The target is large ribosomal subunit protein bL21 from Chlorobiales.

Target sequence: MRALVEISDKQFFVTEGEKLFVPTQKAEAGDTLTFEKVLLQSDGAAASLSPSCKVTAKLLRHIKGDKVTVFKKKRRKRYRVTRGHRQGFSEIEILSVA

Starting antibody Fv, with the heavy (HC) and light (LC) chains each numbered sequentially: VH: QVQLQQSGPELVRPGVSVKISCKGSGYTFTSGNMHWVKQSHAKSLEWIGVFFLVFNYINYNQKFKGRATMTVDKSSSTAYMELARLTSEDSAIYYCARDPGGPGLYLDMDYWGQGTSVTVSS VL: DIVLTQSPASLAVSLGQRATISCRASESVLLGSSNQLNWFQQKPGQPPKLLISAASSLESGVPARFIGSGSGTDFSLNIHPVEEDDTAMYFCQQQYMLPLTFGGGTKLEIK

Here is the predicted structure of the unmutated complex.
Amino acid sequence: MRALVEISDKQFFVTEGEKLFVPTQKAEAGDTLTFEKVLLQSDGAAASLSPSCKVTAKLLRHIKGDKVTVFKKKRRKRYRVTRGHRQGFSEIEILSVA
Amino acid sequence: QVQLQQSGPELVRPGVSVKISCKGSGYTFTSGNMHWVKQSHAKSLEWIGVFFLVFNYINYNQKFKGRATMTVDKSSSTAYMELARLTSEDSAIYYCARDPGGPGLYLDMDYWGQGTSVTVSS
Amino acid sequence: DIVLTQSPASLAVSLGQRATISCRASESVLLGSSNQLNWFQQKPGQPPKLLISAASSLESGVPARFIGSGSGTDFSLNIHPVEEDDTAMYFCQQQYMLPLTFGGGTKLEIK
Repeated sequence: MRALVEISDKQFFVTEGEKLFVPTQKAEAGDTLTFEKVLLQSDGAAASLSPSCKVTAKLLRHIKGDKVTVFKKKRRKRYRVTRGHRQGFSEIEILSVA
Repeated sequence: QVQLQQSGPELVRPGVSVKISCKGSGYTFTSGNMHWVKQSHAKSLEWIGVFFLVFNYINYNQKFKGRATMTVDKSSSTAYMELARLTSEDSAIYYCARDPGGPGLYLDMDYWGQGTSVTVSS
Repeated sequence: DIVLTQSPASLAVSLGQRATISCRASESVLLGSSNQLNWFQQKPGQPPKLLISAASSLESGVPARFIGSGSGTDFSLNIHPVEEDDTAMYFCQQQYMLPLTFGGGTKLEIK
């Protein structure tokens, strides 16, 4: 129950019943996500290259990574720009690989 | 005992291709997966890709896609990696490495070839 | 791509002492309870050798004095006691997502 799946143009090894962090998904906590671009699948006894497999997942939460401060100063104008910037992730739980 | 025997050193000019061989023995060749890894002079390791032999499916590192071509000859238990349009930045040691395959899809590269030195000089 | 940052770049350790090598991932490599992080040893003139899989699982034939630990983004390899034969480069490597990536390496020397 493990697959190589494409999520947001990145390829992840996922395992049924396990949680992982992926790039931020457009969904709310509790929503079910379906990923259809499955490159490889294994059911514990055999592995296959099959497009008929889908990965379903439950979105658990969105989180932000470490804060990165971006500082800018334009040459011809005297001003400062400081903003907090965090890379976002979604925690998902793999419900099924089928 | 698992062994991976690679082809010998290559000295080539810029702009040509090189094809490196990796002969596996001591295991069922078609049940494992074959990886290729580049090690530059700075000792850094870069993964080129994996050939999933059970599926005849290849996953390339995007950095090498379009220049690297991985093939296998199952009857001789030999994997090949061809790298095209060589530049001096391609001068490196190239390794084949296998993982045991199987249903878990874990890519633990547990046996490596001795490496093939490629030198690209003008 | 997941960037793995190793520290230190090199260290020299007296015979019988402890060597500690760190690996920090740019993103978590934790899949459920399994960390998708491996450690490799490369002795001079040799290919890399897999030492540890899943952050802490020793490969067959690897001495128990090699201890991998950590989770998520922060990992370490401890070698204690350090022996003469441990002179090598050490690399961490992740398989949480493709492409597979390696740390920059840590050179261990025995003084």

Nothing here is measured in a lab, as both the structures and the effects of the changes are computed predictions.

The first trial is HC Phe55→Leu in CDR-H2, where the phenylalanine lies against target Leu40, Ala47, Ser48 and Leu49. In silico, the change should raise affinity, so it becomes the baseline. Leucine reaches the same residues, which suggests that a smaller, flexible aliphatic side chain fits this mostly nonpolar patch more comfortably than a rigid ring.

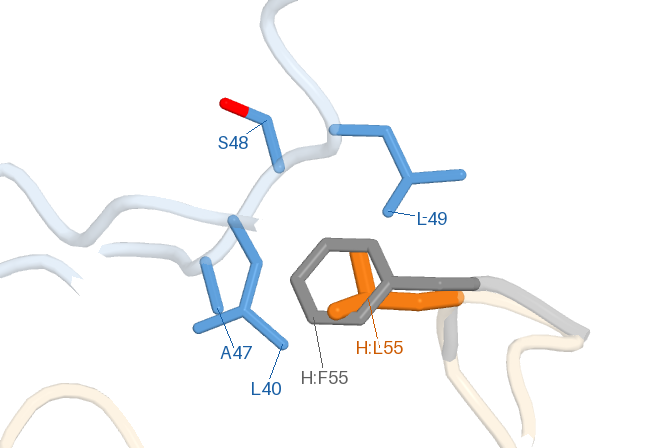
HC Phe55→Leu beside target Leu40, Ala47, Ser48 and Leu49, with the old side chain gray, the new one orange and the target's residues blue. These views use one predicted model apiece and draw its polar contacts as dashes; the text goes by what most predictions agree on, which may be fewer bonds.

Trial 2 pairs LC Gln36→Asp in CDR-L1 with LC Met97→Arg in CDR-L3. The glutamine only grazes target Arg2, while the methionine rests on target Lys10 and Phe12. Predicted binding goes down sharply, and both changes are dropped.

The variant has no reliable pose from which to read new contacts. Arginine would put a positive charge beside target Lys10 and give up methionine's nonpolar fit against Phe12. That is a plausible cause, but the aspartate could also contribute.

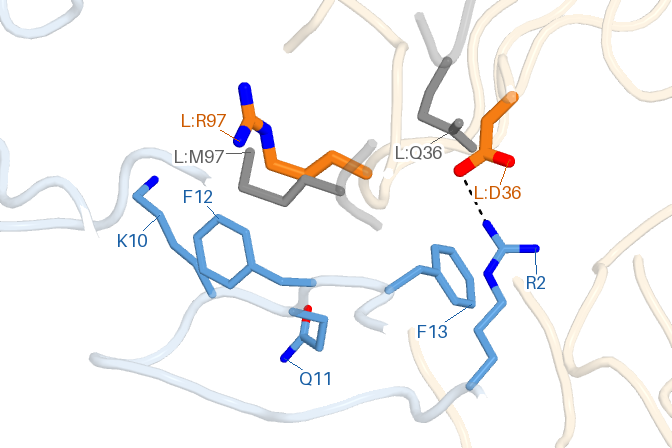
LC Gln36→Asp and LC Met97→Arg, shown with target Arg2, Lys10, Gln11, Phe12 and Phe13.

Trial 3 changes two neighbors in CDR-H3, HC Pro103→Arg and HC Gly104→Asp. The proline makes a backbone hydrogen bond to target Ser42 and sits against Gly44 and Ala45, and the glycine's backbone bonds to target Arg2. With this pair on the binder, modelled binding is up against the baseline, and both are carried forward.

The old contacts survive, HC Arg103 adds a hydrogen bond to the backbone of target Ala45, and HC Leu105 picks up target Ala3. A long polar side chain may suit this target loop, where small residues leave the backbone accessible. Replacing proline and glycine also alters the shapes CDR-H3 can adopt, so neither change can take the credit alone.

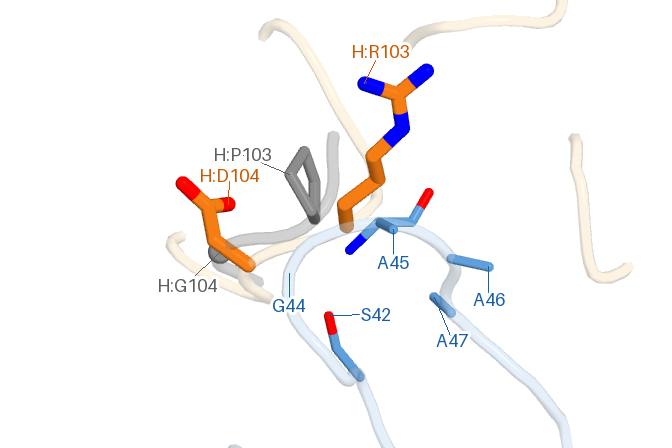
HC Pro103→Arg and HC Gly104→Asp next to target Ser42, Gly44, Ala45, Ala46 and Ala47.

Trial 4 is HC Leu105→Asn, also in CDR-H3. This leucine nestles among target Arg2, Ala3, Phe13, Leu40, Gln41 and Ser42, with its backbone hydrogen bonded to Arg2. Owing to the change, the complex is predicted to weaken greatly, and the leucine stays.

No convincing bound arrangement emerges. Asparagine is close to leucine in size, but its amide needs hydrogen bond partners that target Phe13 and Leu40 cannot supply with their side chains. The likely reading is that HC Leu105 is a hydrophobic anchor.

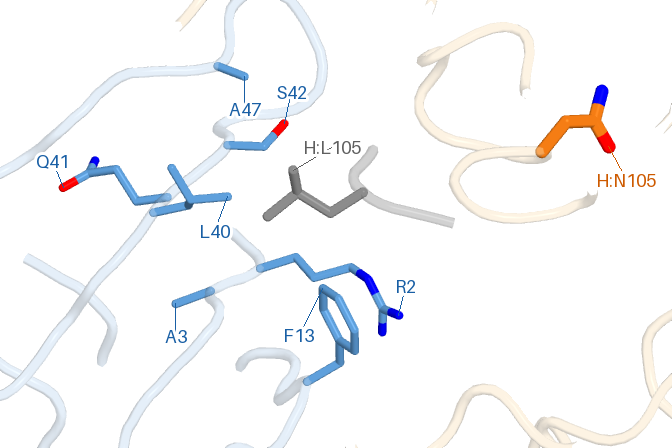
HC Leu105→Asn overlaid on the earlier design's pose, among target Arg2, Ala3, Phe13, Leu40, Gln41, Ser42 and Ala47.

Trial 5 continues along that loop with HC Tyr106→Ser and HC Leu107→Tyr. The original tyrosine leans on target Arg2, and the leucine on target Phe13. The pair is likely to be highly detrimental to binding in the model, so the baseline stands.

The placement of this variant is too uncertain to interpret. Serine would remove a broad surface for the target's arginine to lie against, and tyrosine could crowd Phe13. Either or both might be responsible.

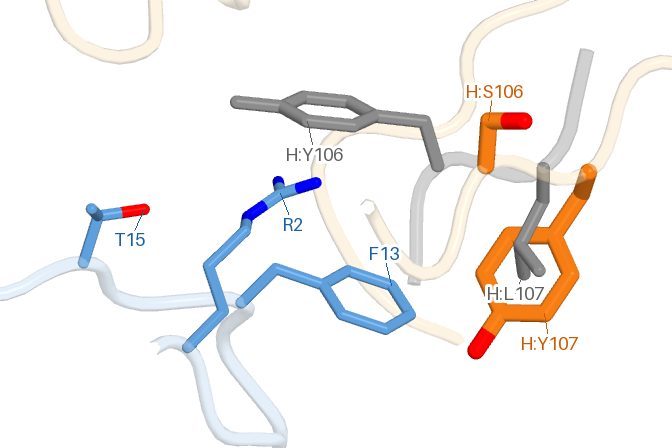
HC Tyr106→Ser and HC Leu107→Tyr with target Arg2, Phe13 and Thr15.

Trial 6 is LC Tyr96→Leu in CDR-L3. The tyrosine contacts target Phe12 and Leu20, hydrogen bonds to the backbone of Phe21, and pairs its own backbone with that of Phe13. With leucine in place, predicted binding is much stronger than for the baseline, and this design takes over.

Leucine keeps the Phe12 contact and the backbone pairing but gives up Leu20 and Phe21. Elsewhere, HC Asp104 gains target Gly44 and loses its bond to Arg2, while HC Leu55 loses target Leu40. The contacts alone don't explain so large a gain. Perhaps the smaller side chain lets CDR-L3 settle more easily against the target strand.

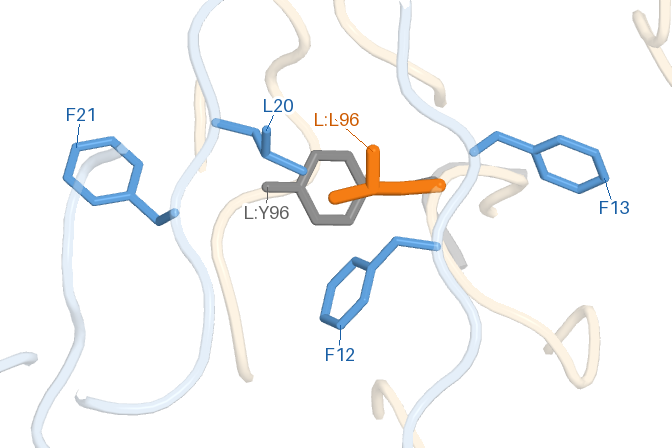
LC Tyr96→Leu alongside target Phe12, Phe13, Leu20 and Phe21.

Trial 7 is HC Leu55→Phe, restoring the starting residue where leucine now touches target Ala47, Ser48 and Leu49. The calculation says this should lower affinity, so leucine is retained. The ring reaches target Leu40 and Gln41 but leaves Leu49. HC Tyr57 also loses target Leu49, and HC Asp104 loses target Gly44. The bulkier residue seems to disturb its neighbors, and the preference agrees with the first trial.

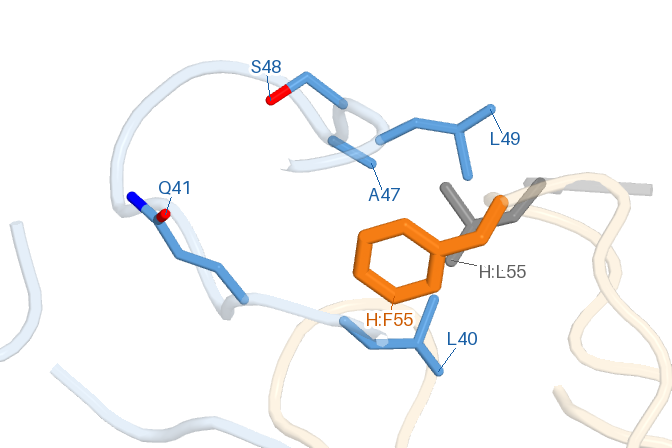
HC Leu55→Phe with target Leu40, Gln41, Ala47, Ser48 and Leu49.

Trial 8 combines LC Glu27→Met and LC Gly32→Lys in CDR-L1. The glutamate forms a salt bridge with target Lys10 and touches Phe89, while the glycine pairs backbones with target Lys19. Computed binding goes down, and neither change is kept.

Methionine lies against target Phe12 and Phe89 but cannot make the salt bridge. Lysine preserves the backbone pairing, adds a backbone hydrogen bond to target Glu18, and rests on Glu18 and Lys19. The lost charge pair may outweigh these additions, though replacing a flexible glycine could also strain the loop.

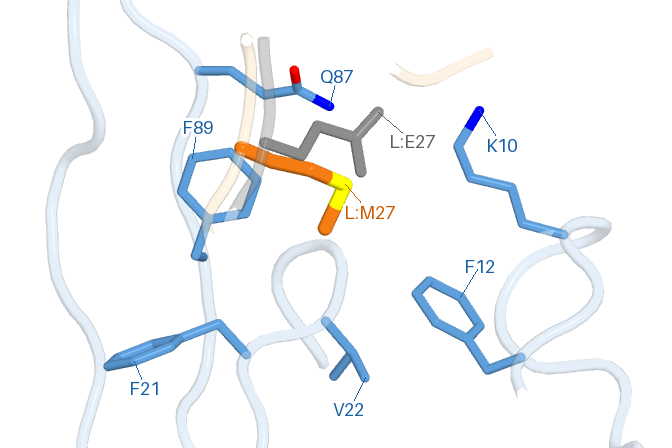
LC Glu27→Met shown with target Lys10, Phe12, Phe21, Val22, Gln87 and Phe89.

Trial 9 is LC Leu96→Ile, at the residue that touches target Phe12 and pairs backbones with Phe13. Modelled binding is essentially flat against the baseline, which keeps its leucine. Isoleucine holds the pairing and trades target Phe12 for Leu20, while HC Arg103 again bonds to the backbone of target Ala45. A medium aliphatic side chain apparently works here whichever neighbor it leans on.

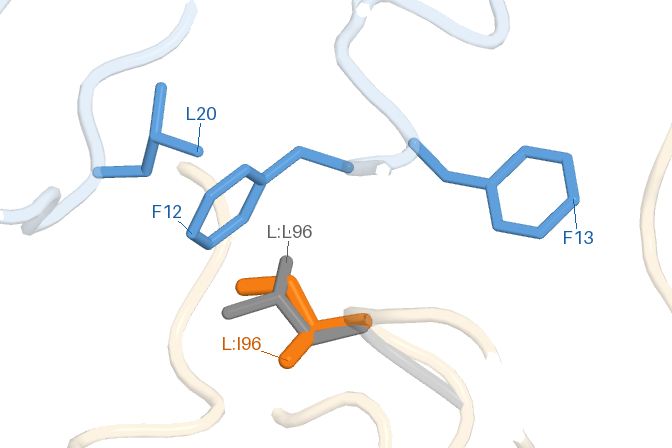
LC Leu96→Ile near target Phe12, Phe13 and Leu20.

Trial 10 joins HC Leu105→Val with LC Leu31→Asp. The HC leucine contacts target Arg2, Phe13, Leu40, Gln41 and Ser42 and keeps its backbone bond to Arg2. The LC leucine, in CDR-L1, covers target Val14, Glu18 and Leu20. Together the changes weaken the predicted complex severely, and both are discarded.

The prediction settles on no dependable pose. Valine may be too short to fill the leucine's site, while aspartate would bring a negative charge into a partly nonpolar patch beside target Glu18. This trial cannot separate the two effects.

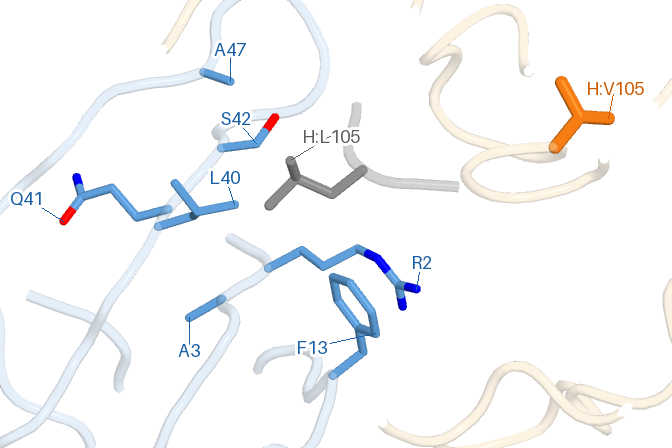
HC Leu105→Val superimposed on the earlier design's pose, with target Arg2, Ala3, Phe13, Leu40, Gln41, Ser42 and Ala47.

Trial 11 makes HC Phe52→Trp in CDR-H2 and LC Leu96→Tyr. The phenylalanine sits on target Leu40, and the leucine meets target Phe12 and pairs backbones with Phe13. The combination is expected to be detrimental to binding and is not adopted.

Tryptophan extends to target Phe13 as well as Leu40, tyrosine recovers its old contacts with target Leu20 and Phe21, and HC Asn59 loses its hydrogen bond to target Gln11. Given trial 6, the tyrosine could account for the decline, so tryptophan's own effect remains unknown.

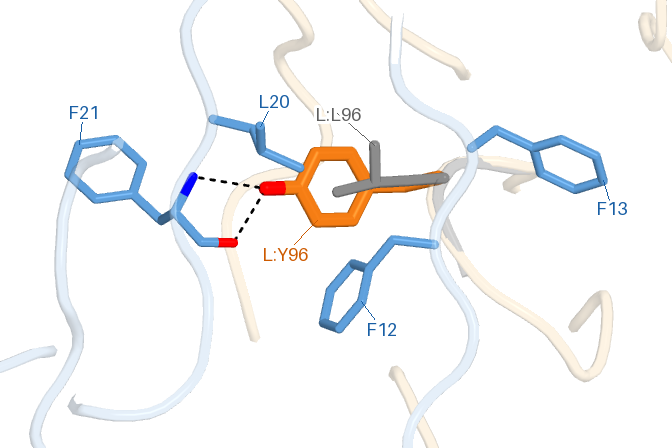
LC Leu96→Tyr beside target Phe12, Phe13, Leu20 and Phe21.

Trial 12 is LC Leu31→His alone, replacing the leucine over target Val14, Glu18 and Leu20. With histidine in place, predicted binding is weaker, and the baseline is unchanged. Histidine touches the same residues and adds hydrogen bonds to the backbones of target Thr15 and Lys19, while HC Leu55 loses target Leu49. The new bonds probably fail to repay the cost of stripping water from a polar ring against Val14 and Leu20.

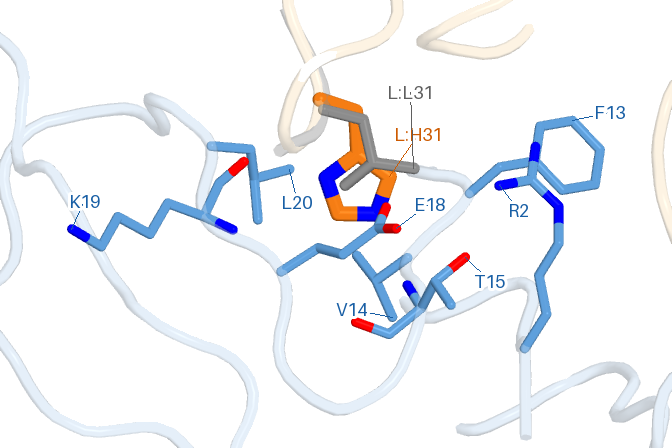
LC Leu31→His with target Arg2, Phe13, Val14, Thr15, Glu18, Lys19 and Leu20.

Trial 13 is HC Asp104→Tyr, where the aspartate lies against target Gly44. In silico, this should reduce affinity, so aspartate remains. Tyrosine also finds only Gly44, and HC Leu55 shifts from target Leu49 to Leu40. The contacts give no clear explanation, though a large ring with so little to rest on may have nothing to offer here.

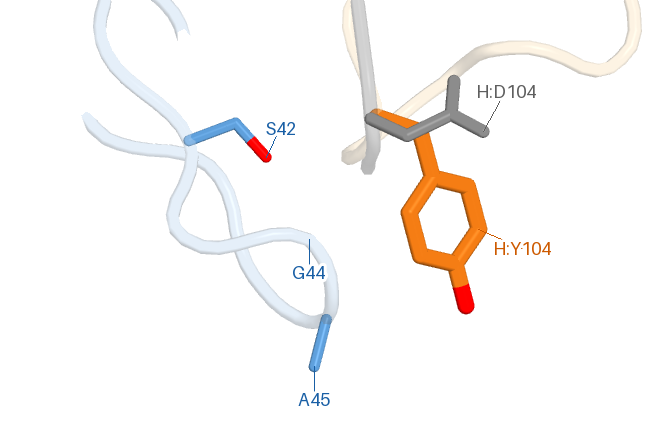
HC Asp104→Tyr near target Ser42, Gly44 and Ala45.

Trial 14 is HC Gly102→Phe, at a CDR-H3 position that just brushes target Ala47. Predicted binding stays put, and the glycine is kept. Phenylalanine comes no closer to engaging the target. HC Arg103 gains the backbone bond to target Ala45 and HC Asp104 loses target Gly44, apparently with little net effect.

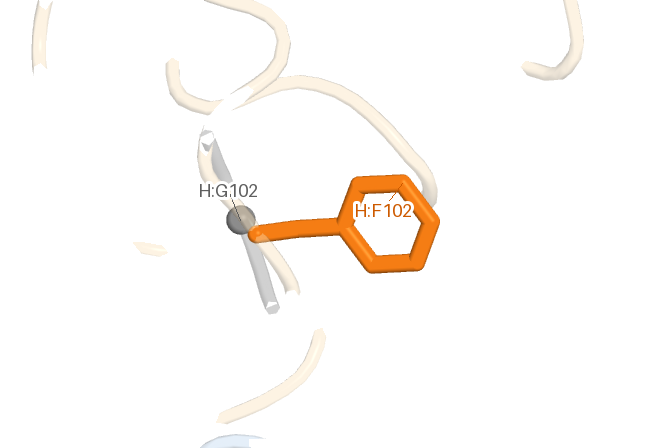
HC Gly102→Phe, with no target residue near enough to draw.

Trial 15 puts HC Gly102→Glu at that same spot on the fringe of target Ala47. Computed binding is about level with the baseline, which again stands. Glutamate also makes only glancing contact. Since both a ring and a charge are tolerated, this side chain probably lies outside the working interface.

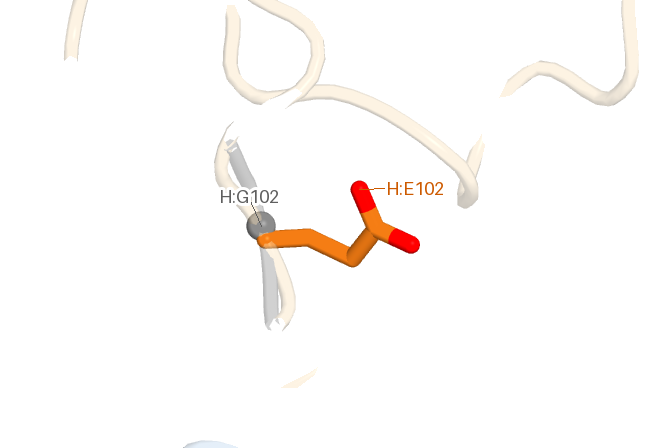
HC Gly102→Glu, with no target residue within drawing range.

Trial 16 is LC Leu30→Val in CDR-L1, where the leucine skims target Lys19 and Leu20. The modelled complex holds about as well as before, and the change is not taken up. Valine skims the same residues, so shortening this side chain presumably costs little because it buries little against the target.

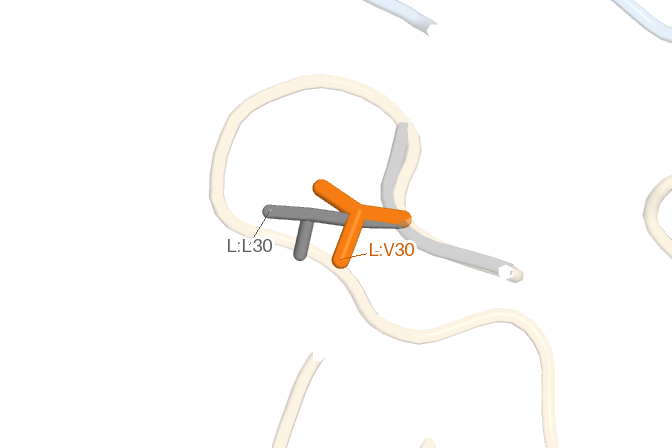
LC Leu30→Val, with no target residue close enough to show.

The best design overall is the one from trial 6, carrying HC Phe55→Leu, HC Pro103→Arg, HC Gly104→Asp and LC Tyr96→Leu. Its interface is modelled with confidence, and its predicted binding is far better than that of the starting antibody.

Final sequence: VH: QVQLQQSGPELVRPGVSVKISCKGSGYTFTSGNMHWVKQSHAKSLEWIGVFFLVLNYINYNQKFKGRATMTVDKSSSTAYMELARLTSEDSAIYYCARDPGGRDLYLDMDYWGQGTSVTVSS VL: DIVLTQSPASLAVSLGQRATISCRASESVLLGSSNQLNWFQQKPGQPPKLLISAASSLESGVPARFIGSGSGTDFSLNIHPVEEDDTAMYFCQQQLMLPLTFGGGTKLEIK

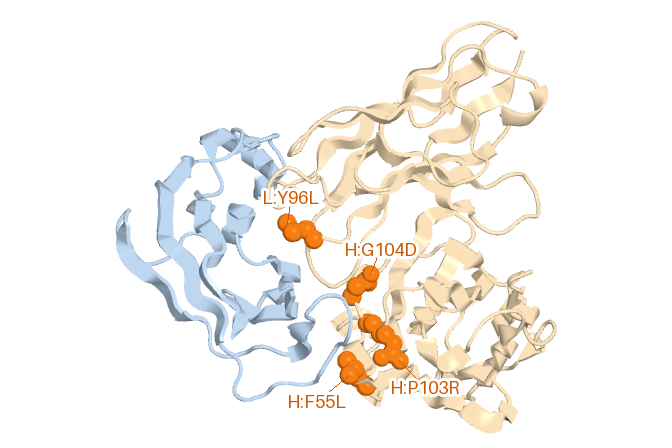
The whole final complex, with the target pale blue, the binder pale orange and side chains that differ from the start as orange spheres.

For this target, the predictions favor medium aliphatic side chains on its nonpolar patches. That means leucine at HC 105 against target Phe13 and Leu40, at HC 55 along target Ala47 to Leu49, and at LC 31 over target Val14 and Leu20. LC 96 takes leucine or isoleucine, with its backbone paired to target Phe13.

Around these, the favored design uses HC Arg103 and Asp104 together at the target's Ser42 to Ala45 stretch. It also retains the LC Glu27 salt bridge to target Lys10, LC Gly32 against target Lys19, LC Met97 on target Phe12, HC Tyr106 on target Arg2 and HC Leu107 on target Phe13, although these were changed only in pairs. HC 102 and LC 30 look tolerant but offer no predicted gain.

The models argue against polar replacements at HC 105 and LC 31, and against aromatic rings at HC 55, HC 104 and LC 96, even when a change brings extra contacts or hydrogen bonds.